User: The target is a DUF4242 domain-containing protein from Hyphomicrobiales.

Target sequence: MASYYVVQSFTSGKSGTFPDTPIQAQSVDQARRLAQRLAAKKEMVIAFMRDGNPKTGDYGDPKLIFAYGKELPEELADMEKV

Starting nanobody sequence: DVQLVESGGGLVQPGGSLRLSCVASGFTFSIYGMGWVRQAPGKGLEWVSDINLIGIIYYADSVKGRFAISRDNAKNTLYLQMNRLKPEDTAVYYCARHSFFREGPSVDDITIAGQGTQVTVSS

Computed backbone of the complex, before any changes:
């Protein structure tokens, strides 16, 4: 089993909000700190983790680390938080 | 609430073209992946094409080279340009919103909220 930590930010543009290239972090703490720093300058930031088994390709439900922004995805409301 | 309104279907001869549109409302369009699925009479749901939130595009083998998916985030609209249509393309086409965390093209983890648009390819 392996844990994956992702920080997805979004930049405001002429045609609306654009996703940035996602960033992989090494831990929950690292993901949280990066997401908090990005929230000061980004339209939206969502940090999450997943546990997975690369041998089987099965991944567990994502867990929320940090969320900032307007009109966040509705799925975040029911996520387990870490 | 998620609302998806498909349009652009119709009756067309083999070899013809159609452009489908899907106007979205009730959610932030630009942060979700979107796609098209279709259902032929008496058949199950078939995945057609996806465009994810970062703009990566996927097609089913049966439509690759003939169909082109695109989106206009400023208009909350998803498109499907269908060229060189064949009788086997006859189906109701549905616009689908992906779950934010969805991985890979499939008919799983999607929201279908519209009535679809009928495409009929016949002589």
């Amino acid at each position: 089993m392996a844990s994956y930590y992702v920080v997805q930010s979004f930049t405001s543009g002429k045609s609306g909000t654009f996703p940035d290239t996602p960033i992989q972090a090494q831990s929950v703490d690292q993901a949280r700190r990066l997401a908090q720093r990005l929230a000061a300058k980004k339209e939206m930031v969502i940090a999450f983790m997943r546990d997975g088994n690369p041998k089987t390709g099965d991944y567990g439900d994502p867990k929320l680390i940090f969320a900032y922004g307007k009109e966040l995805p509705e799925e975040l409301a029911d996520m387990e938080k870490v | 609430d998620v609302q998806l309104v498909e349009s652009g279907g119709g009756l067309v001869q083999p070899g013809g073209s159609l452009r489908l549109s899907c106007v979205a409302s009730g959610f932030t369009f630009s942060i979700y992946g979107m796609g098209w699925v279709r259902q032929a009479p008496g058949k199950g749901l078939e995945w057609v094409s996806d465009i994810n939130l970062i703009g990566i595009i996927y097609y089913a083998d049966s439509v690759k080279g003939r169909f082109a998916i695109s989106r206009d985030n400023a208009k909350n609209t998803l498109y499907l340009q269908m060229n060189r249509l064949k009788p086997e393309d006859t189906a109701v086409y549905y616009c689908a919103r992906h779950s934010f965390f969805r991985e890979g093209p499939s008919v799983d983890d999607i929201t279908i909220a519209g009535q679809g648009t009928q495409v009929t390819v016949s002589s």

Advisor: Every structure and effect described here comes from computational prediction, with nothing measured in a lab.

User: Numbering each chain sequentially from its first residue, what does the binder mutation D108E do?

Advisor: Predicted affinity stays about the same. The binder's Asp108 has no stable contact with the target, and neither does the glutamate that replaces it. The mutation keeps the negative charge and lengthens a side chain outside the interface, which probably explains the lack of effect. The starting design remains the parent sequence, the best so far and the basis for comparison.

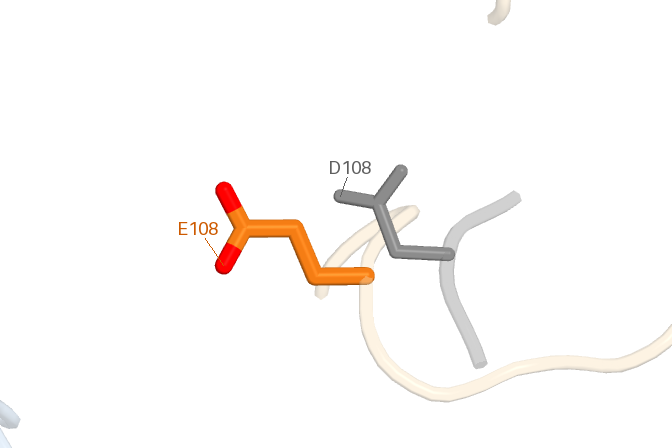
D108E is shown with the old side chain in gray and the new one in orange; target residues, blue in these close-ups, are too distant to be drawn here. These views use one predicted model apiece and draw its polar contacts as dashes; only those that persist from model to model count as bonds in the text.

User: What happens with F100V?

Advisor: Computed binding goes down. In the parent sequence, the binder's Phe100 rests against the target's Phe10, Ile46 and Pro73, while its backbone hydrogen-bonds to the target's Glu75. Valine is also hydrophobic, but it is short and branched, and may be unable to reach across that patch. The variant cannot be placed reliably on the target, so this is an inference from the old contacts. Phe100 stays.

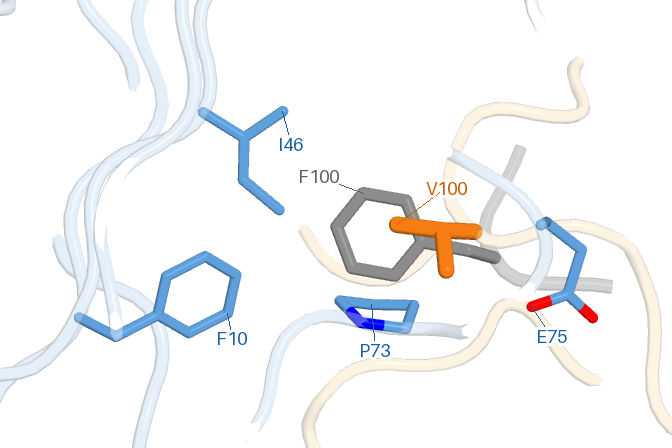
F100V is shown with the target's Phe10, Ile46, Pro73 and Glu75.

User: And F100Y?

Advisor: This mutation is also expected to reduce affinity, and it is not kept. Tyrosine preserves the aromatic ring and adds a hydroxyl at its tip. That group needs room and a hydrogen-bond partner, which the nonpolar patch of target Phe10, Ile46 and Pro73 may not offer. The modelled complex is too uncertain to say where the tyrosine settles.

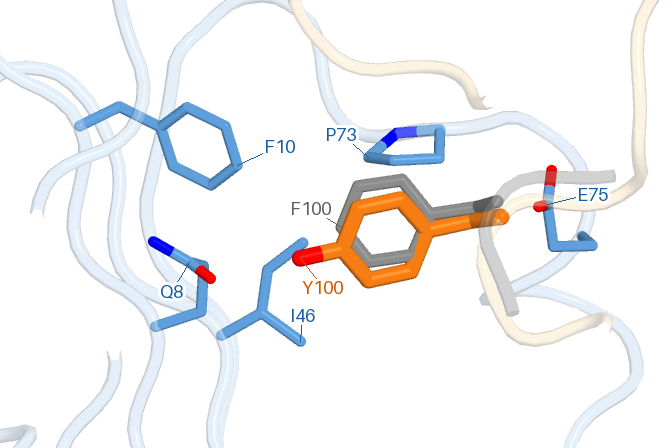
F100Y appears alongside target residues Gln8, Phe10, Ile46, Pro73 and Glu75.

User: How does L53I fare?

Advisor: It is predicted to be tolerated, with no clear gain or loss. The binder's Leu53 lies against the target's Phe10 and Pro19. Isoleucine keeps those contacts and also reaches the target's Gln8. The side chains share their size and hydrophobic character, so they seem to do the same job despite different branching. The parent sequence keeps leucine.

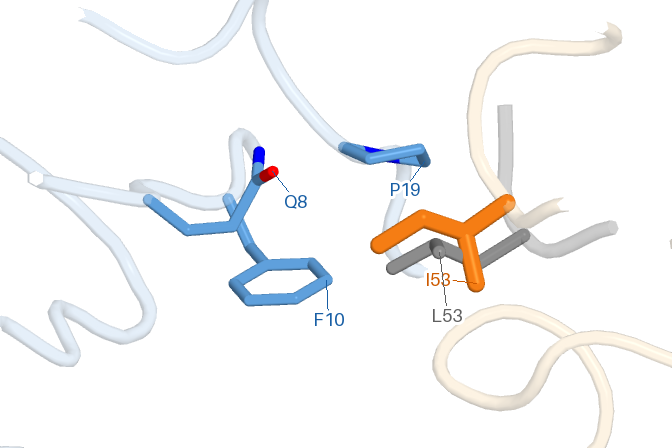
L53I is drawn with Gln8, Phe10 and Pro19 of the target.

User: What about F100D?

Advisor: Predicted affinity decreases. Aspartate takes away the ring that covers the target's Phe10, Ile46 and Pro73, and offers a small, charged group instead. Burying a carboxylate there would probably be costly, particularly near the target's acidic Glu75, although there is no dependable structure of the variant to confirm this. The parent sequence is unchanged.

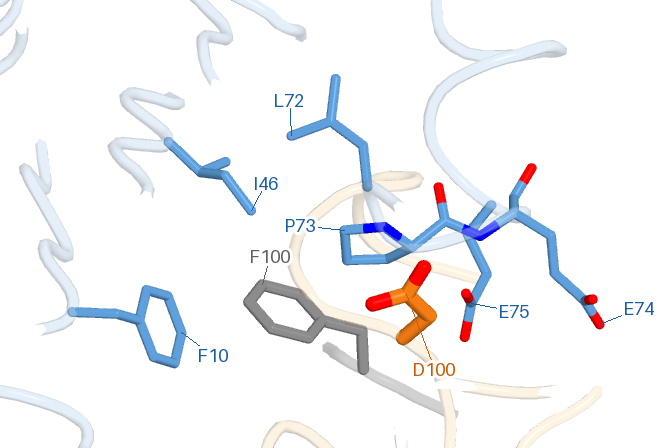
The F100D variant is laid onto the parent's pose, with target Phe10, Ile46, Leu72, Pro73, Glu74 and Glu75.

User: What does S99G do?

Advisor: Computed binding goes up. The binder's Ser99 hydrogen-bonds to the target's Glu75, whereas glycine only grazes that residue, so the contacts do not explain the gain. One possibility is that glycine, with no side chain and more backbone freedom, lets the neighboring binder residues Phe100 and Phe101 settle more comfortably. S99G becomes part of the parent sequence.

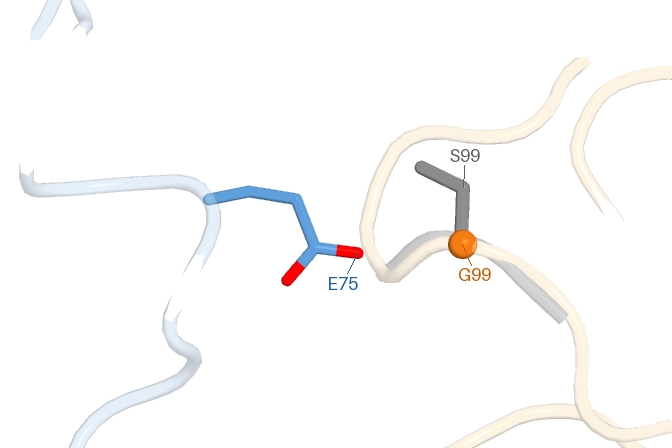
S99G is shown beside the target's Glu75.

User: How does Y32H compare with that new parent sequence?

Advisor: It is computed to be unfavorable. The binder's Tyr32 leans on the target's Pro73, a common kind of pairing between an aromatic ring and proline. Histidine loses that contact and makes only a glancing one with the target's Glu75. Its smaller, more polar ring apparently covers this surface less well, and Tyr32 is retained.

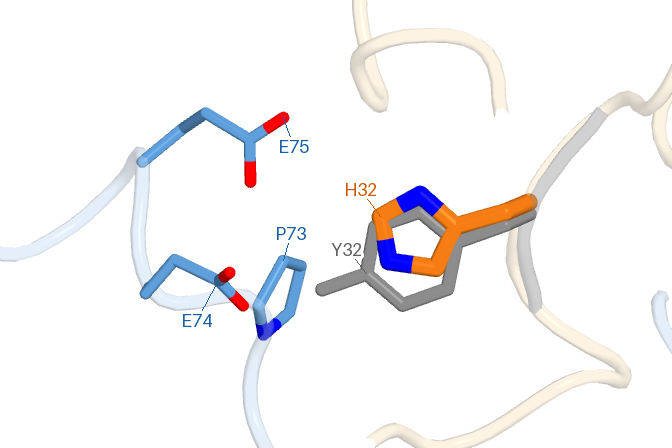
Y32H appears with target residues Pro73, Glu74 and Glu75.

User: What is the prediction for S30R?

Advisor: The mutation is expected to reduce affinity. The binder's Ser30 hydrogen-bonds to the backbone of the target's Thr17. Arginine hydrogen-bonds to Thr17, lies against it and forms a salt bridge with the target's Glu71. Elsewhere, the binder's Tyr32 gains a hydrogen bond to the backbone of target Glu74.

These contacts look attractive and do not account for the loss. Perhaps accommodating a long, flexible side chain costs more than its interactions return. Ser30 stays.

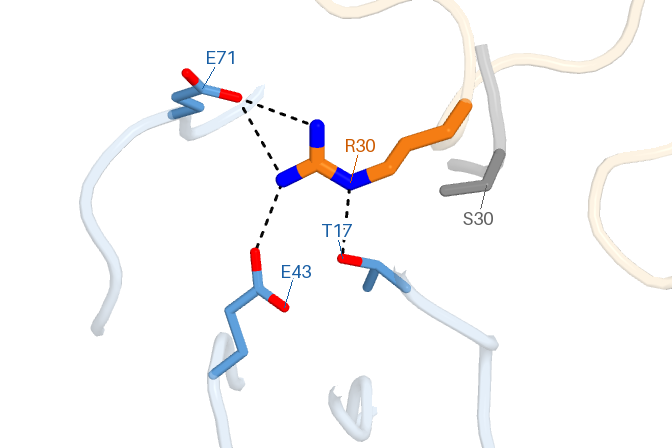
S30R is drawn with the target's Thr17, Glu43 and Glu71.

User: And I54T?

Advisor: Computed binding is essentially unchanged. The binder's Ile54 touches the target's Pro19 and Pro22, while the smaller, more polar threonine keeps only the contact with Pro19. This suggests that isoleucine gains little from reaching Pro22. The mutation is not carried forward.

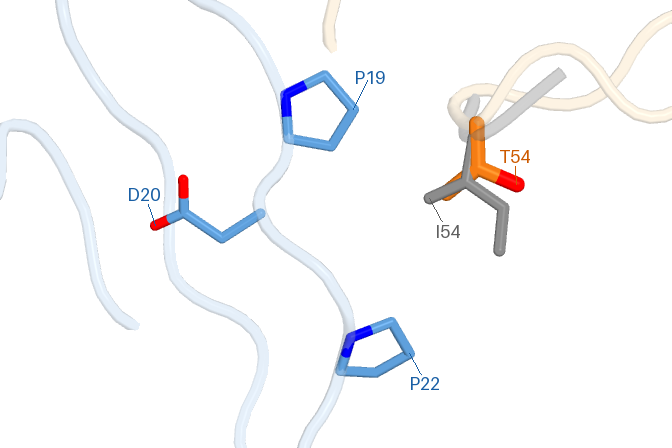
I54T is shown with Pro19, Asp20 and Pro22 of the target.

User: What happens with S30L?

Advisor: Predicted affinity decreases sharply. A leucine side chain cannot make the hydrogen bond that serine offers to the backbone of target Thr17, and it adds nonpolar bulk. No trustworthy binding arrangement emerges for this variant. Taken with S30R, the result suggests that a small polar residue suits binder position 30 better than a large one, and serine remains.

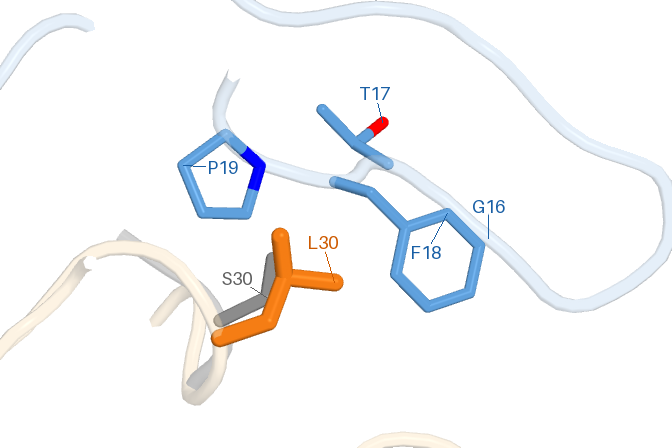
The S30L variant is superimposed on the parent's pose, with target Gly16, Thr17, Phe18 and Pro19.

User: How does F101M fare?

Advisor: It is predicted to be strongly damaging. The binder's Phe101 sits among the target's Phe48, Pro62, Glu75, Leu76 and Met79, and its backbone hydrogen-bonds to the target's Arg50. Methionine is hydrophobic, but its thin, flexible chain probably cannot fill this largely nonpolar site as a broad, rigid ring does. The variant's own contacts are too uncertain to describe. Phe101 is kept.

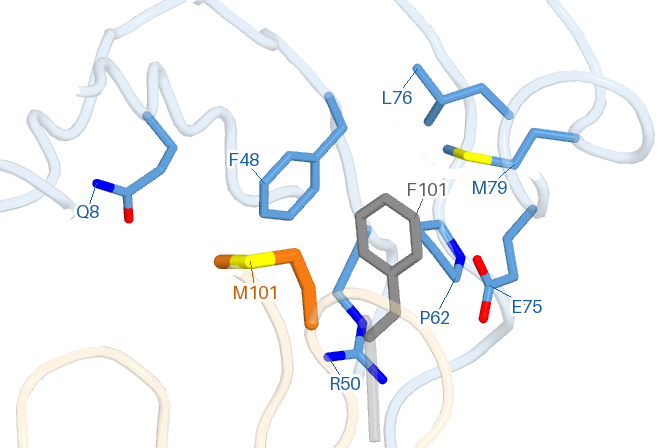
F101M appears with target Gln8, Phe48, Arg50, Pro62, Glu75, Leu76 and Met79.

User: What about F100N?

Advisor: Computed binding goes down by a large margin, and the variant is set aside. Its placement on the target is unresolved, but a small polar amide seems a poor partner for the target's Phe10, Ile46 and Pro73. Because asparagine is neutral, the result also suggests that charge is not the whole problem with aspartate here, since both give up the phenyl ring.

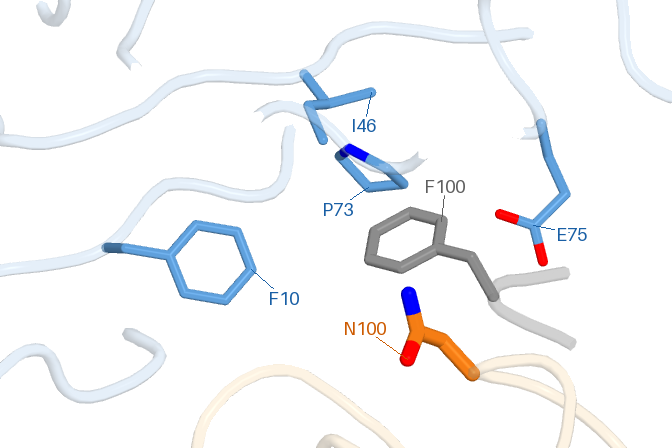
The F100N variant is overlaid on the parent's pose, with the target's Phe10, Ile46, Pro73 and Glu75.

User: What does T28N do?

Advisor: This mutation is expected to enhance affinity. The binder's Thr28 hydrogen-bonds to the target's Glu71. Asparagine bonds to the backbone of Glu71 and also nestles against that residue, plausibly because its amide reaches farther than threonine's hydroxyl and pairs well with a peptide group.

Nearby binder residues adjust too. Ser30 trades its hydrogen bond to the backbone of target Thr17 for packing against that residue, while Tyr32 gains a hydrogen bond to the backbone of target Glu74 and contact with target Glu75. The benefit may therefore reflect how the whole loop sits. T28N joins S99G in the parent sequence.

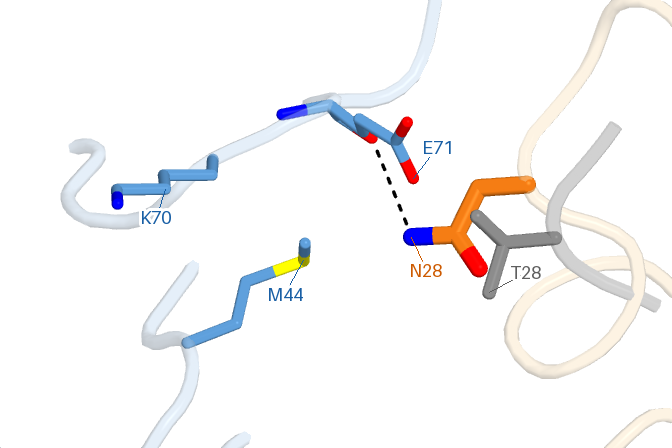
T28N is drawn with target residues Met44, Lys70 and Glu71.

User: What is the effect of I31E?

Advisor: It is computed to be highly unfavorable. The binder's Ile31 fits against the target's Phe10, Met44 and Pro73, adjoining the surface that binder Phe100 covers. Glutamate would bring a charge into this nonpolar area, close to the target's like-charged Glu71. That is a likely cause, though the prediction gives no reliable position for the variant. The parent sequence keeps Ile31.

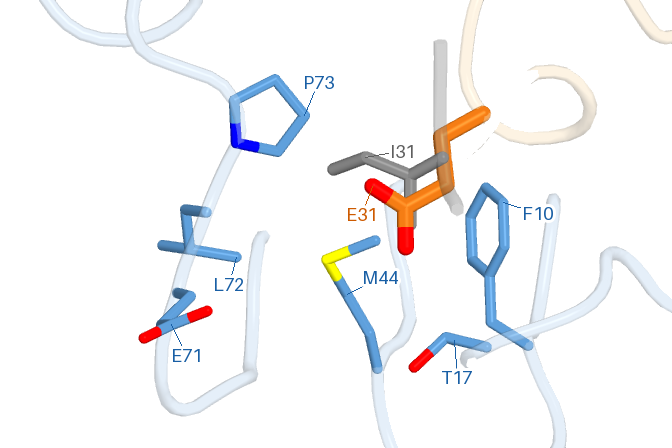
I31E is shown with the target's Phe10, Thr17, Met44, Glu71, Leu72 and Pro73.

User: And F100M?

Advisor: Predicted affinity decreases steeply, so phenylalanine stays. Methionine is both sizable and hydrophobic, yet this variant also lacks a well-defined fit to the target. With valine, tyrosine, aspartate and asparagine all falling short as well, the patch formed by target Phe10, Ile46 and Pro73 appears to favor the particular shape of a flat, wholly nonpolar ring.

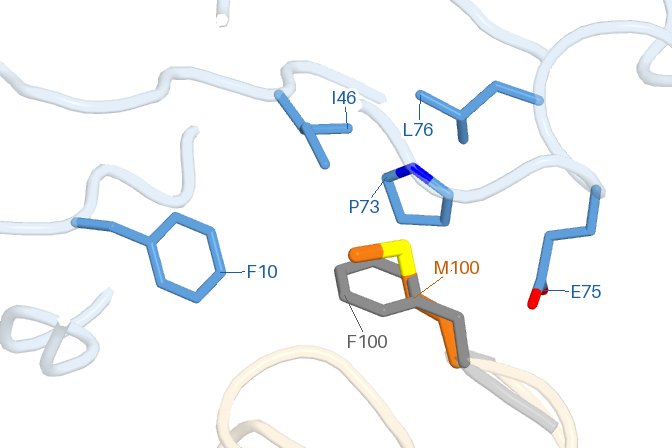
F100M appears with Phe10, Ile46, Pro73, Glu75 and Leu76 of the target.

User: What does L53I do in the current parent sequence?

Advisor: Again, computed binding hardly moves. With Asn28 and Gly99 in the binder, leucine and isoleucine both contact the target's Phe10 and Pro19, and isoleucine's earlier contact with target Gln8 is absent. The similar outcome in both backgrounds suggests that either branching pattern serves. Leu53 remains.

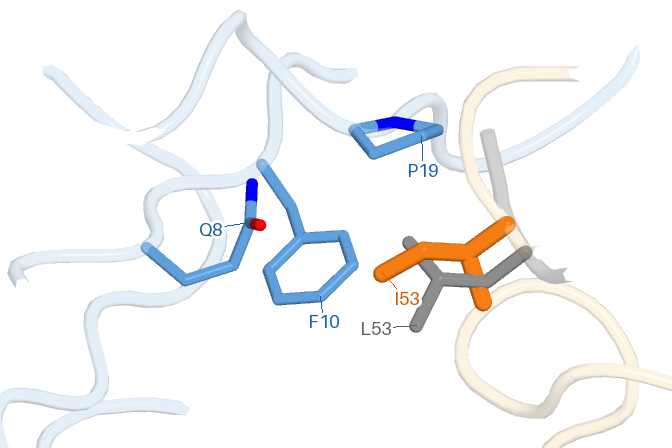
L53I is shown in this background with target Gln8, Phe10 and Pro19.

User: How does I54Y fare?

Advisor: It is predicted to be advantageous. In this parent sequence, the binder's Ile54 contacts only the target's Pro19. Tyrosine keeps that contact, extends to the target's Pro22 and Gln8, and hydrogen-bonds to Gln8. A ring that can lie against prolines, tipped with a hydroxyl that can pair with an amide, seems well matched to this mixed surface. Threonine also has a hydroxyl but presumably lacks the reach, which fits its neutral result. I54Y is carried forward.

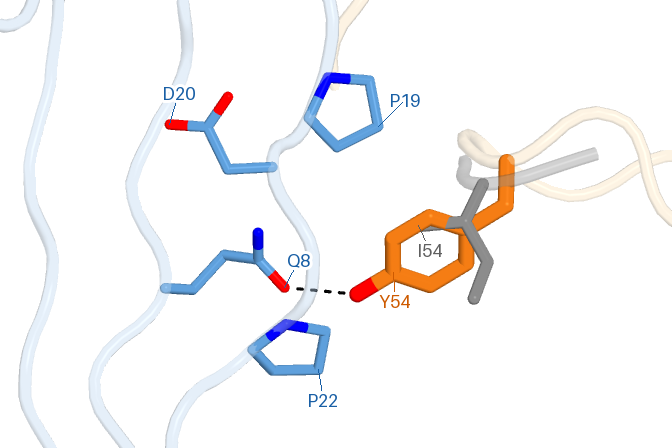
I54Y is drawn with the target's Gln8, Pro19, Asp20 and Pro22.

User: Which variant ranks highest overall?

Advisor: The one combining T28N, I54Y and S99G. Its computed binding is far better than that of the starting nanobody, and its interface is predicted with confidence.

Its sequence is: DVQLVESGGGLVQPGGSLRLSCVASGFNFSIYGMGWVRQAPGKGLEWVSDINLYGIIYYADSVKGRFAISRDNAKNTLYLQMNRLKPEDTAVYYCARHGFFREGPSVDDITIAGQGTQVTVSS

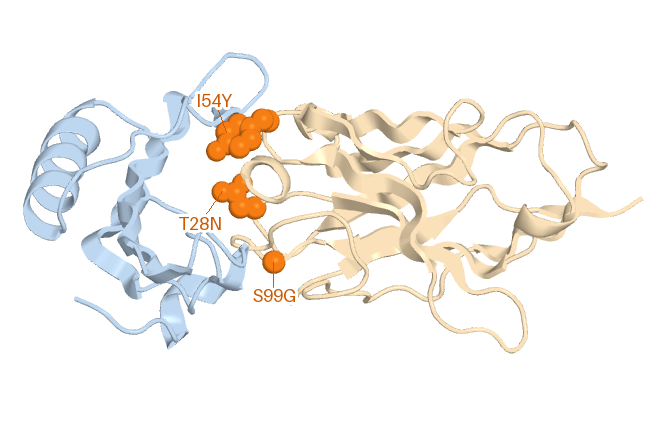
The whole final complex is shown with the target in pale blue, the binder in pale orange and the side chains that differ from the start as orange spheres.

User: What does this target want from a binder?

Advisor: The predictions favor a hydrophobic center built on phenylalanines at binder positions 100 and 101. Phe100 covers the target's Phe10, Ile46 and Pro73, and Phe101 occupies the site around the target's Phe48, Pro62, Leu76 and Met79. Beside them, the binder does best with nonpolar Ile31 against target Phe10, Met44 and Pro73, and with Tyr32 along target Pro73 to Glu75. Either leucine or isoleucine serves at binder position 53.

Around that center, the favored binder residues are Asn28 for the backbone of target Glu71, a small Ser30 beside target Thr17, and Tyr54 for target Gln8, Pro19 and Pro22. Glycine is preferred to serine at binder position 99, possibly for its flexibility. The binder's Arg97 and Glu103 form modelled salt bridges with the target's Glu74 and Arg50, respectively, though no variant tests their importance.

The predictions argue against replacing either central phenylalanine, even with something as similar as tyrosine at 100 or as hydrophobic as methionine at either site. They also disfavor a negative charge at binder position 31, histidine at 32, and bulky residues such as arginine or leucine at 30.